Reshaping a minibinder against a bacterial methyltransferase-family protein

This site poses a mixed chemical problem: it places phenylalanines, which favor nonpolar cover, beside arginines and histidines, which need water or polar partners. It belongs to a bacterial protein containing the DNA binding domain of methylated-DNA-[protein]-cysteine S-methyltransferase. All structures and outcomes here were computed, and none was measured.

Target sequence: MPYDPERHGPRRIVGPDFHARVYAVVVTVPAGQVTTYGDVAAHLGSRQVARHVGFALAALDPGQGTVPWHRVVNSRGQISPRRFDDAPSEQRRRLVDEGVAVAVDGQVERFDSIRHVF

Starting binder: SKKKKEKKERRIIKKSALKGLYEFQGDLIEAIADYEEAIKNGEEGWTSEELAELKKKLLKRVKRAIKRVKKLP

Modelled complex:
Amino acid sequence: MPYDPERHGPRRIVGPDFHARVYAVVVTVPAGQVTTYGDVAAHLGSRQVARHVGFALAALDPGQGTVPWHRVVNSRGQISPRRFDDAPSEQRRRLVDEGVAVAVDGQVERFDSIRHVF
Amino acid sequence: SKKKKEKKERRIIKKSALKGLYEFQGDLIEAIADYEEAIKNGEEGWTSEELAELKKKLLKRVKRAIKRVKKLP
Repeated sequence: MPYDPERHGPRRIVGPDFHARVYAVVVTVPAGQVTTYGDVAAHLGSRQVARHVGFALAALDPGQGTVPWHRVVNSRGQISPRRFDDAPSEQRRRLVDEGVAVAVDGQVERFDSIRHVF
Repeated sequence: SKKKKEKKERRIIKKSALKGLYEFQGDLIEAIADYEEAIKNGEEGWTSEELAELKKKLLKRVKRAIKRVKKLP
């Protein structure tokens, strides 16, 4: 498929350099706040690469504990597990430990008020 | 009762988790396809072998996670 900025964003995403940039952005989100795959992607250049942000977070090894992947949720403010190590409840547990309330259906409560501004 | 409420809540959490995992599986497949195309076009990044290993690892993990969540009470 030829490069298409509407599908691939303002420049084609290739490999680990983009992943390192995703991790660098996500580490800036403080405990008690959340961000979205789209907001991280927009900060890096285009919301259209939000799925590549999700891929980067999934590619973290289970022992890489410095990147707060659990603070990244979908555009509706719902938990959306991109880590597979202990079931989807691990994201919920980490958020609750940071004082972020998560409804039974996965909705982050007060999402608009705790959504991080980059 | 407390037990009945807890069972209902576990079922909601499980259903929401499965929905999220299936959505992610689709997103993962699409992201991998984009990276595979980039490599074919000579763009810098992973080698074909590195991406193939990562693809196998992540697809296996998401399938295992879906299986595990389906088995939850």

The 73-residue binder, two helices joined by a loop, served as the first running best. Each trial mutated the running best and was compared with it. Mutations were carried forward only where stated.

Trial 1 combined A31E and L58A. Binder Ala31 had rested against target Arg51 and Phe55, and binder Leu58 against target Phe55 and Ala59. The result was a large predicted loss. No reliable binding arrangement emerged, perhaps because a charge arrived beside the target's ring while nonpolar cover was removed.

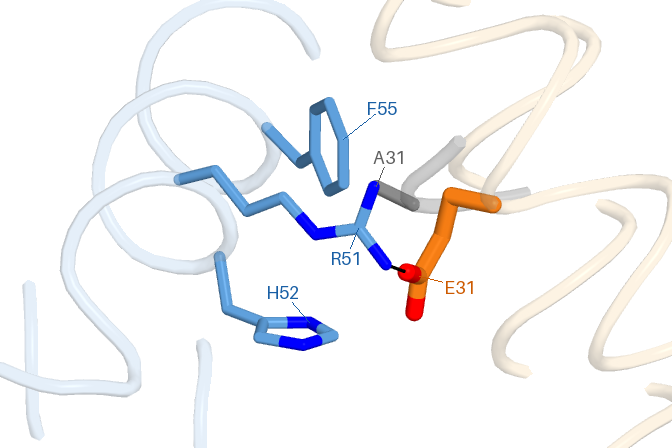
A31E near target Arg51, His52 and Phe55, with the old side chain gray, the new one orange and target residues blue. In every panel, a dashed line is a polar contact in that particular model; some don't hold up in repeat predictions, and the text doesn't count them.

Trial 2 made A17V, I32V, G45L and L54V. In that order, the old residues had met target Pro88, Phe55, Pro16 (faintly), and both Phe55 and Ala59. The variant was a poorer predicted binder. The new Leu45 reached target Tyr3 and Pro16, but Val17 only grazed the target and Val54 lost target Ala59. Looser helix packing may have outweighed the added loop contact.

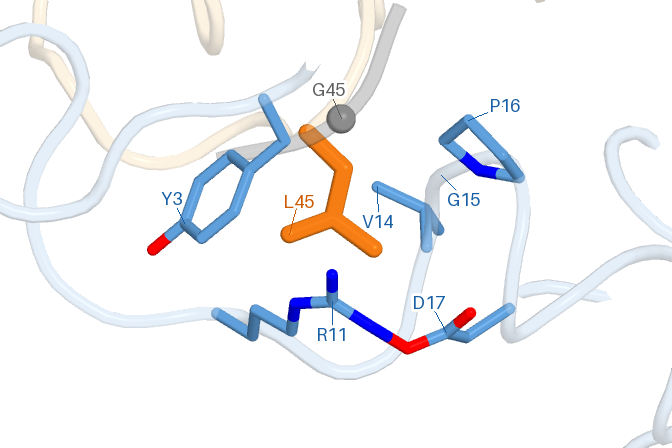
G45L near target Tyr3, Gly15 and Pro16.

In trial 3, E43K reversed the charge of a loop glutamate that formed a salt bridge with target Arg12. Predicted binding was essentially unchanged. The lysine found no lasting partner, suggesting that the bridge had contributed little.

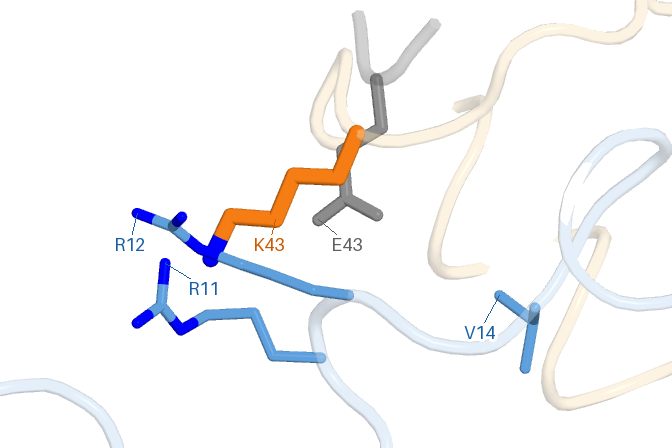
E43K beside target Arg11, Arg12 and Val14.

Trial 4 paired E9V and A31D in the first helix, where the glutamate touched target Val104 and the alanine touched target Arg51 and Phe55. A large predicted loss followed, and the binder could not be placed with confidence. Both trials with an acid at binder position 31 had fared badly, although neither isolated it.

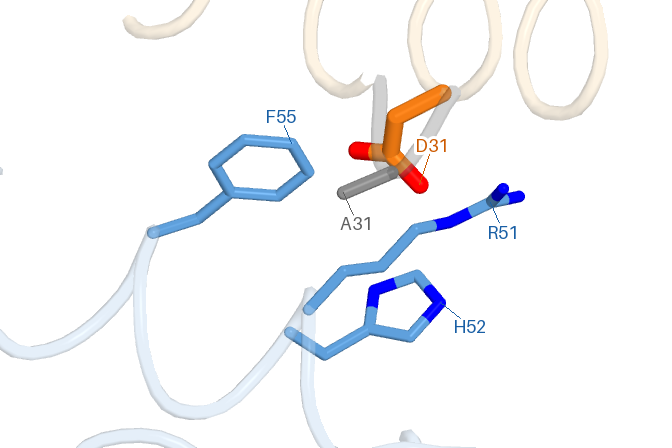
A31D beside target Arg51, His52 and Phe55.

Trial 5 introduced L21D and F24Q. The leucine had lain against target Pro81 and Phe84, and the phenylalanine against target Gly54, Ala58, Arg82 and Phe84. This was a far poorer predicted binder, with no dependable placement. Polar groups are costly to remove from water, and this largely nonpolar patch probably offered little in return.

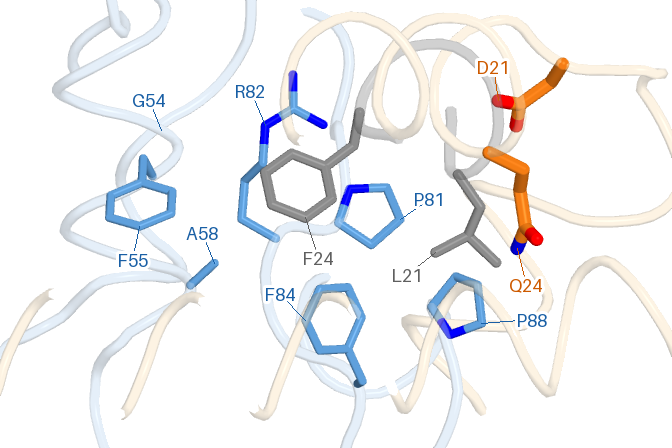
F24Q and L21D laid onto the earlier pose, near target Ala58, Pro81, Arg82 and Phe84.

Trial 6 tested W46F, at a loop tryptophan lying against target Gly15, Pro16, His19 and Phe55. It brought a predicted gain and became the running best. Phenylalanine kept the same partners, so the contacts do not explain the gain, though a smaller ring may have fitted more easily.

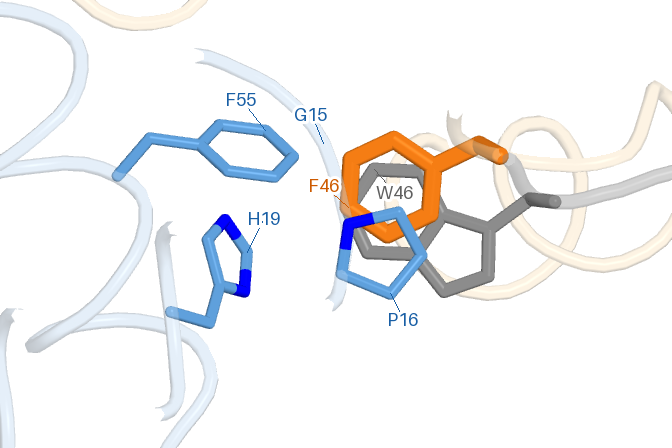
W46F among target Gly15, Pro16, His19 and Phe55.

Trial 7 made A31K, at the alanine facing target Arg51 and Phe55. The predicted loss was large, and no convincing complex formed. Since variants of either charge had fared alike, this position probably lacked room for a larger, charged side chain.

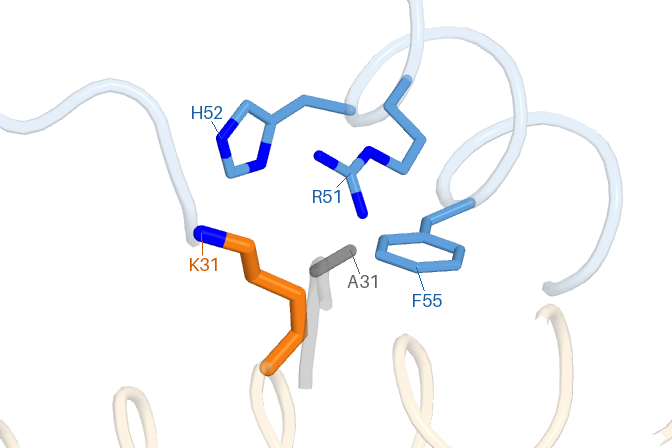
A31K beside target Arg51, His52 and Phe55.

Trial 8 joined I32R and Y35F. The isoleucine had touched target Phe55, while the tyrosine contacted target Val14, His52 and Phe55 and hydrogen-bonded to target His19. Predicted binding stayed about level. The binder shifted, its Arg32 making a backbone hydrogen bond with target His52 and its Phe35 keeping target Val14 and His52. New contacts elsewhere may have offset those lost.

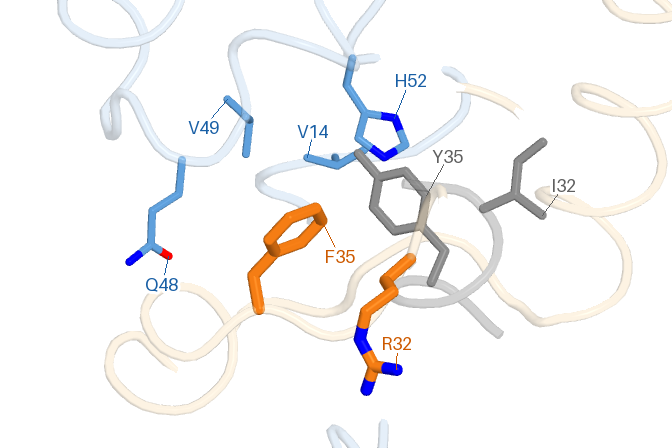
Y35F and I32R near target Val14, Val49 and His52, with the old binder laid onto the new pose.

Trial 9 combined D34S, Y35R, E37N and E43D. The aspartate had hydrogen-bonded to target His52, and the tyrosine lay against target Val14, His52 and Phe55. Binder Glu37 had no regular partner, while binder Glu43 now paired with target Arg11. The design was a much poorer predicted binder and had no trustworthy pose. Trading an aromatic ring for a charge was a plausible cause, but the mutations were not separated.

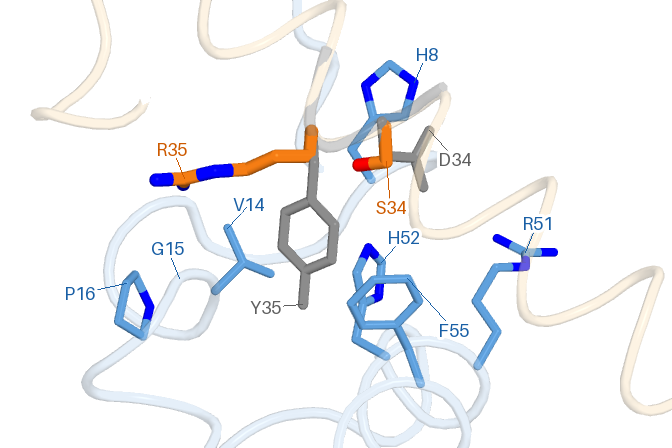
Y35R and D34S laid onto the earlier pose, near target Val14, Arg51, His52 and Phe55.

Trial 10 made F24L, where the ring's steady contact was now target Ala58. There was no appreciable predicted change. Leucine leaned on target Arg82 instead, suggesting that another sizable nonpolar side chain could serve in this pose.

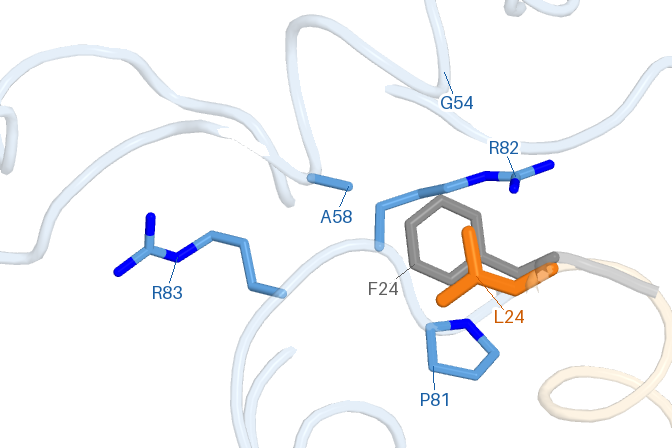
F24L near target Gly54, Ala58 and Arg82.

In trial 11, I12K replaced a first-helix isoleucine touching target Val104 and Asp105. A predicted loss resulted. Lysine held no contact despite the nearby acid, and binder Ala17 left target Pro88. Nonpolar packing probably helped seat this end of the helix.

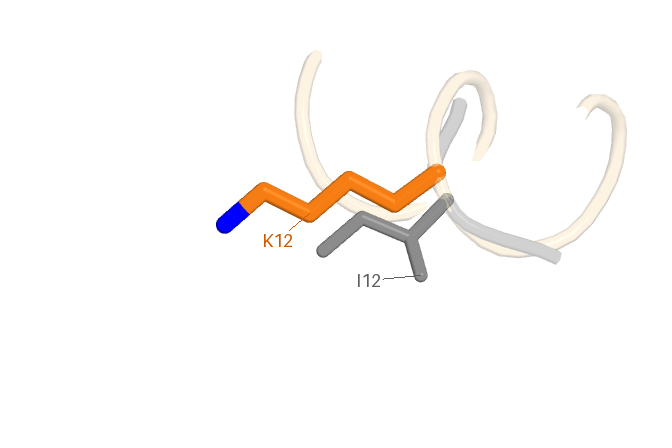
I12K, with the old binder laid onto the new pose.

Trial 12 coupled L21I with F24L, at residues touching target Pro81 and Ala58, respectively. The pair gave a poorer predicted binder. The new Leu24 met target Arg82 and Phe84, but the isoleucine only brushed target Pro81. Because F24L alone had been neutral, isoleucine's branching near the backbone was the likelier problem, by itself or in combination.

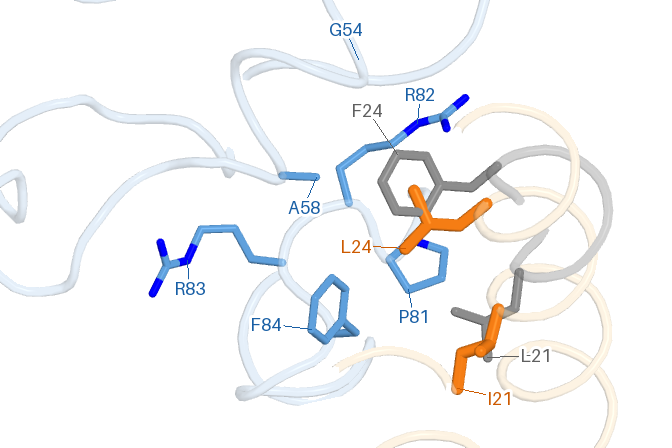
F24L and L21I near target Ala58, Pro81, Arg82 and Phe84.

Trial 13 placed E50P early in the second helix, at a glutamate without a lasting target contact. It produced a predicted loss. Proline had no partner either, but the binder moved, and its Asp34 and Tyr35 lost their packing against target His52. Proline's restricted backbone may have repositioned the helices.

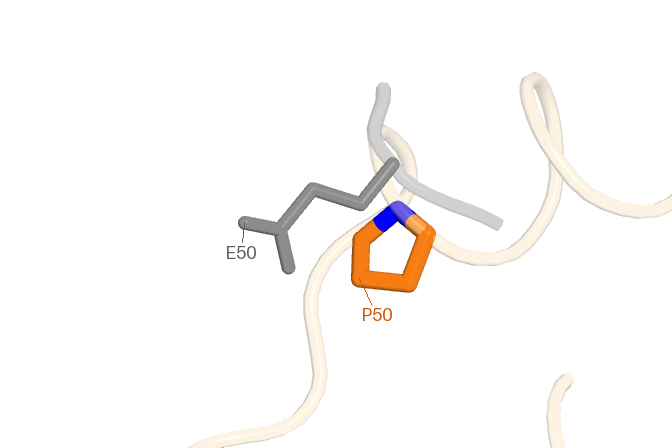
E50P, with the old binder laid onto the new pose.

Trial 14 made E9K and L28A, at residues touching target Val104 and Phe55, respectively. The prediction hardly moved. Lysine kept the glutamate's contact, alanine only skimmed the ring, and binder Ala31 picked up target His52, possibly compensating.

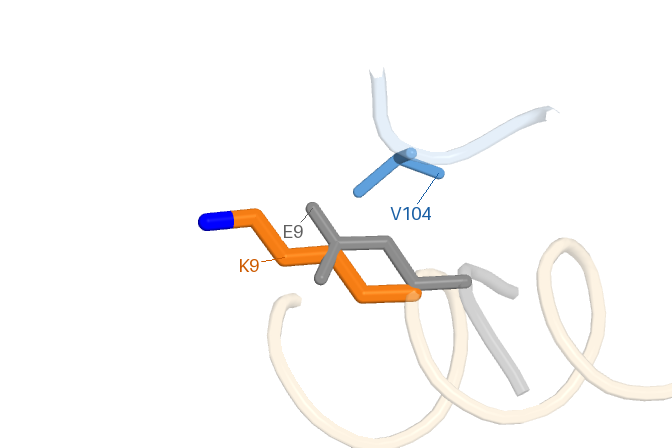
E9K beside target Val104.

Trial 15 introduced K55Q and V62A in the second helix, where neither old residue then held a steady target contact. This better predicted binder became the running best. In a shifted pose, its Gln55 hydrogen-bonded to target His52 and lay against target Phe55, while its Ala62 met target Phe84. Binder Ile13 also reached target Arg92, although binder residues 32, 34 and 35 gave up some packing. A neutral polar group and a smaller side chain may together have allowed closer seating.

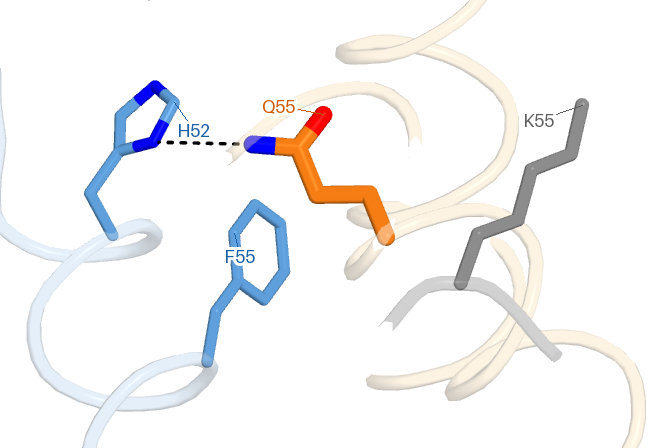
K55Q beside target His52 and Phe55.

Trial 16 combined F24N and L51F. The phenylalanine now spanned target Gly54, Phe55, Ala58, Arg82 and Phe84, and the leucine touched target Val14 and His19. The outcome was a large predicted loss. Asparagine hydrogen-bonded to target Arg82 but packed only against target Phe55, and the new Phe51 lost target His19. A hydrogen bond apparently could not replace broad nonpolar contact.

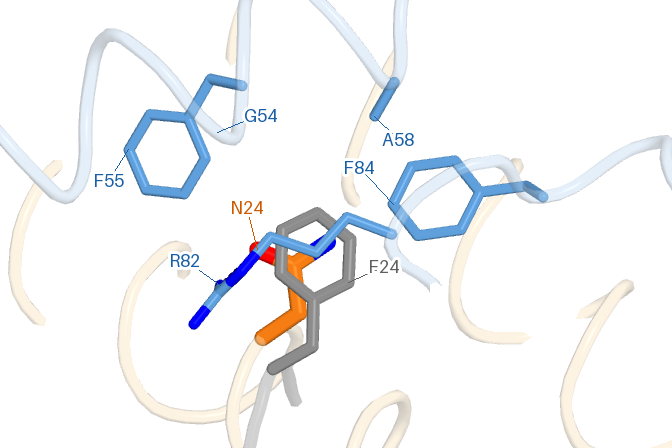
F24N among target Gly54, Phe55, Ala58, Arg82 and Phe84.

Trial 17 tested Q55S, shortening the glutamine that engaged target His52 and Phe55. Serine made a poorer predicted binder. It held neither partner, which suggested that glutamine's reach mattered as well as its polarity.

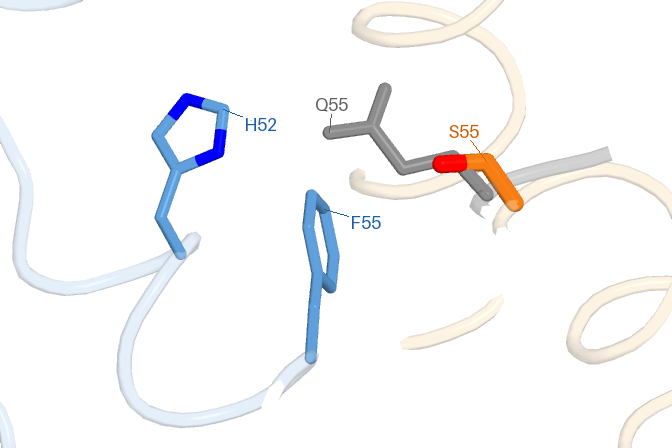
Q55S beside target His52 and Phe55.

Trial 18 paired I12T and A65W. The isoleucine had touched target Val104 and Asp105, and the alanine target Phe84. A large predicted loss ensued. Both replacements kept those partners, but the binder shifted and lost contacts with target Arg51 and Arg92, plus a hydrogen bond to the backbone of target Phe84. Tryptophan's bulk may have pushed it aside, though threonine could have contributed.

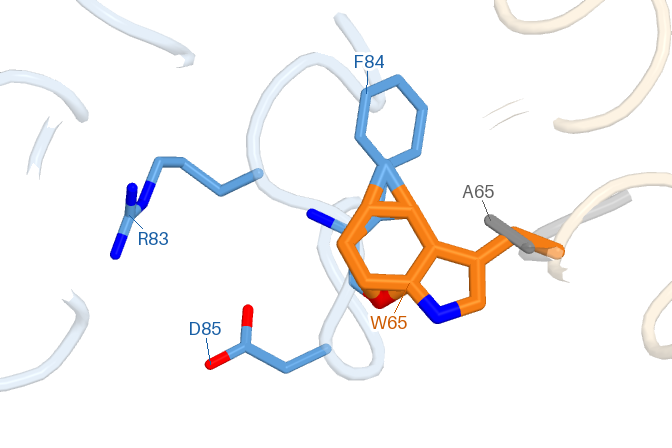
A65W near target Arg83, Phe84 and Asp85.

Trial 19 made S16V, D34E, G45P and L54I. The serine had hydrogen-bonded to the backbone of target Asp105, and the aspartate formed a salt bridge with target Arg51. The glycine grazed target Arg12, and the leucine touched target His19 and Ala59. Together the mutations yielded a predicted gain and were kept. Valine rested against target Asp105, glutamate retained the bridge while reaching target Met1, proline brushed target Tyr3, and isoleucine kept target His19. Binder Glu43 also met target Pro2. A stiffer loop and added contact with the target's N-terminus may have helped, but no single mutation could be credited.

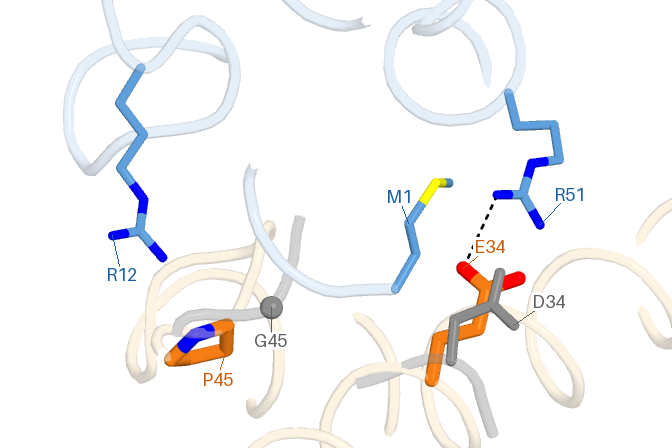
D34E and G45P near target Met1, Arg12 and Arg51.

That design was the overall best, a far better predicted binder than the start, with a confidently modelled interface. It carried S16V, D34E, G45P, W46F, L54I, K55Q and V62A.

Final binder: SKKKKEKKERRIIKKVALKGLYEFQGDLIEAIAEYEEAIKNGEEPFTSEELAEIQKKLLKRAKRAIKRVKKLP

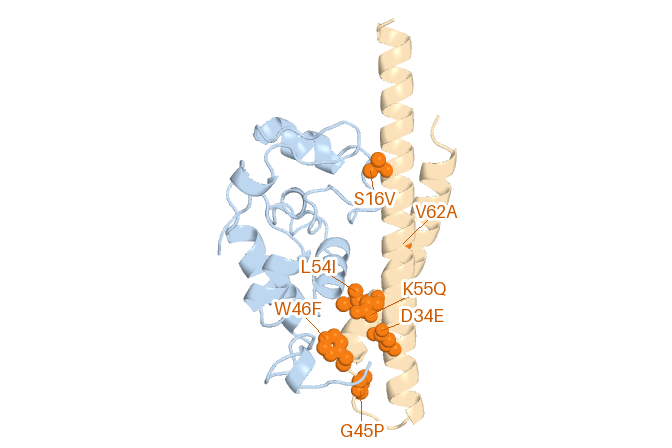
The final complex, with the target pale blue, the binder pale orange and side chains that differ from the start as orange spheres.

For this target, the predictions favored nonpolar cover over target Phe55 and Phe84 and their surroundings, supplied by binder Leu21, Phe24 and Leu58, with small alanines at binder positions 31, 62 and 65. Farther out, they favored isoleucine at binder position 12 against target Val104, and phenylalanine over tryptophan at position 46 in the loop. The favored polar residues could reach a partner: binder Gln55 met target His52, and binder Glu30 and Glu34 met target Arg51.

The predictions argued against lysine at binder positions 12 and 31, proline at 50 and serine at 55. Less certainly, because these mutations came with others, they also disfavored acids at 31, polar replacements at 21 and 24, and a bulky ring at 65.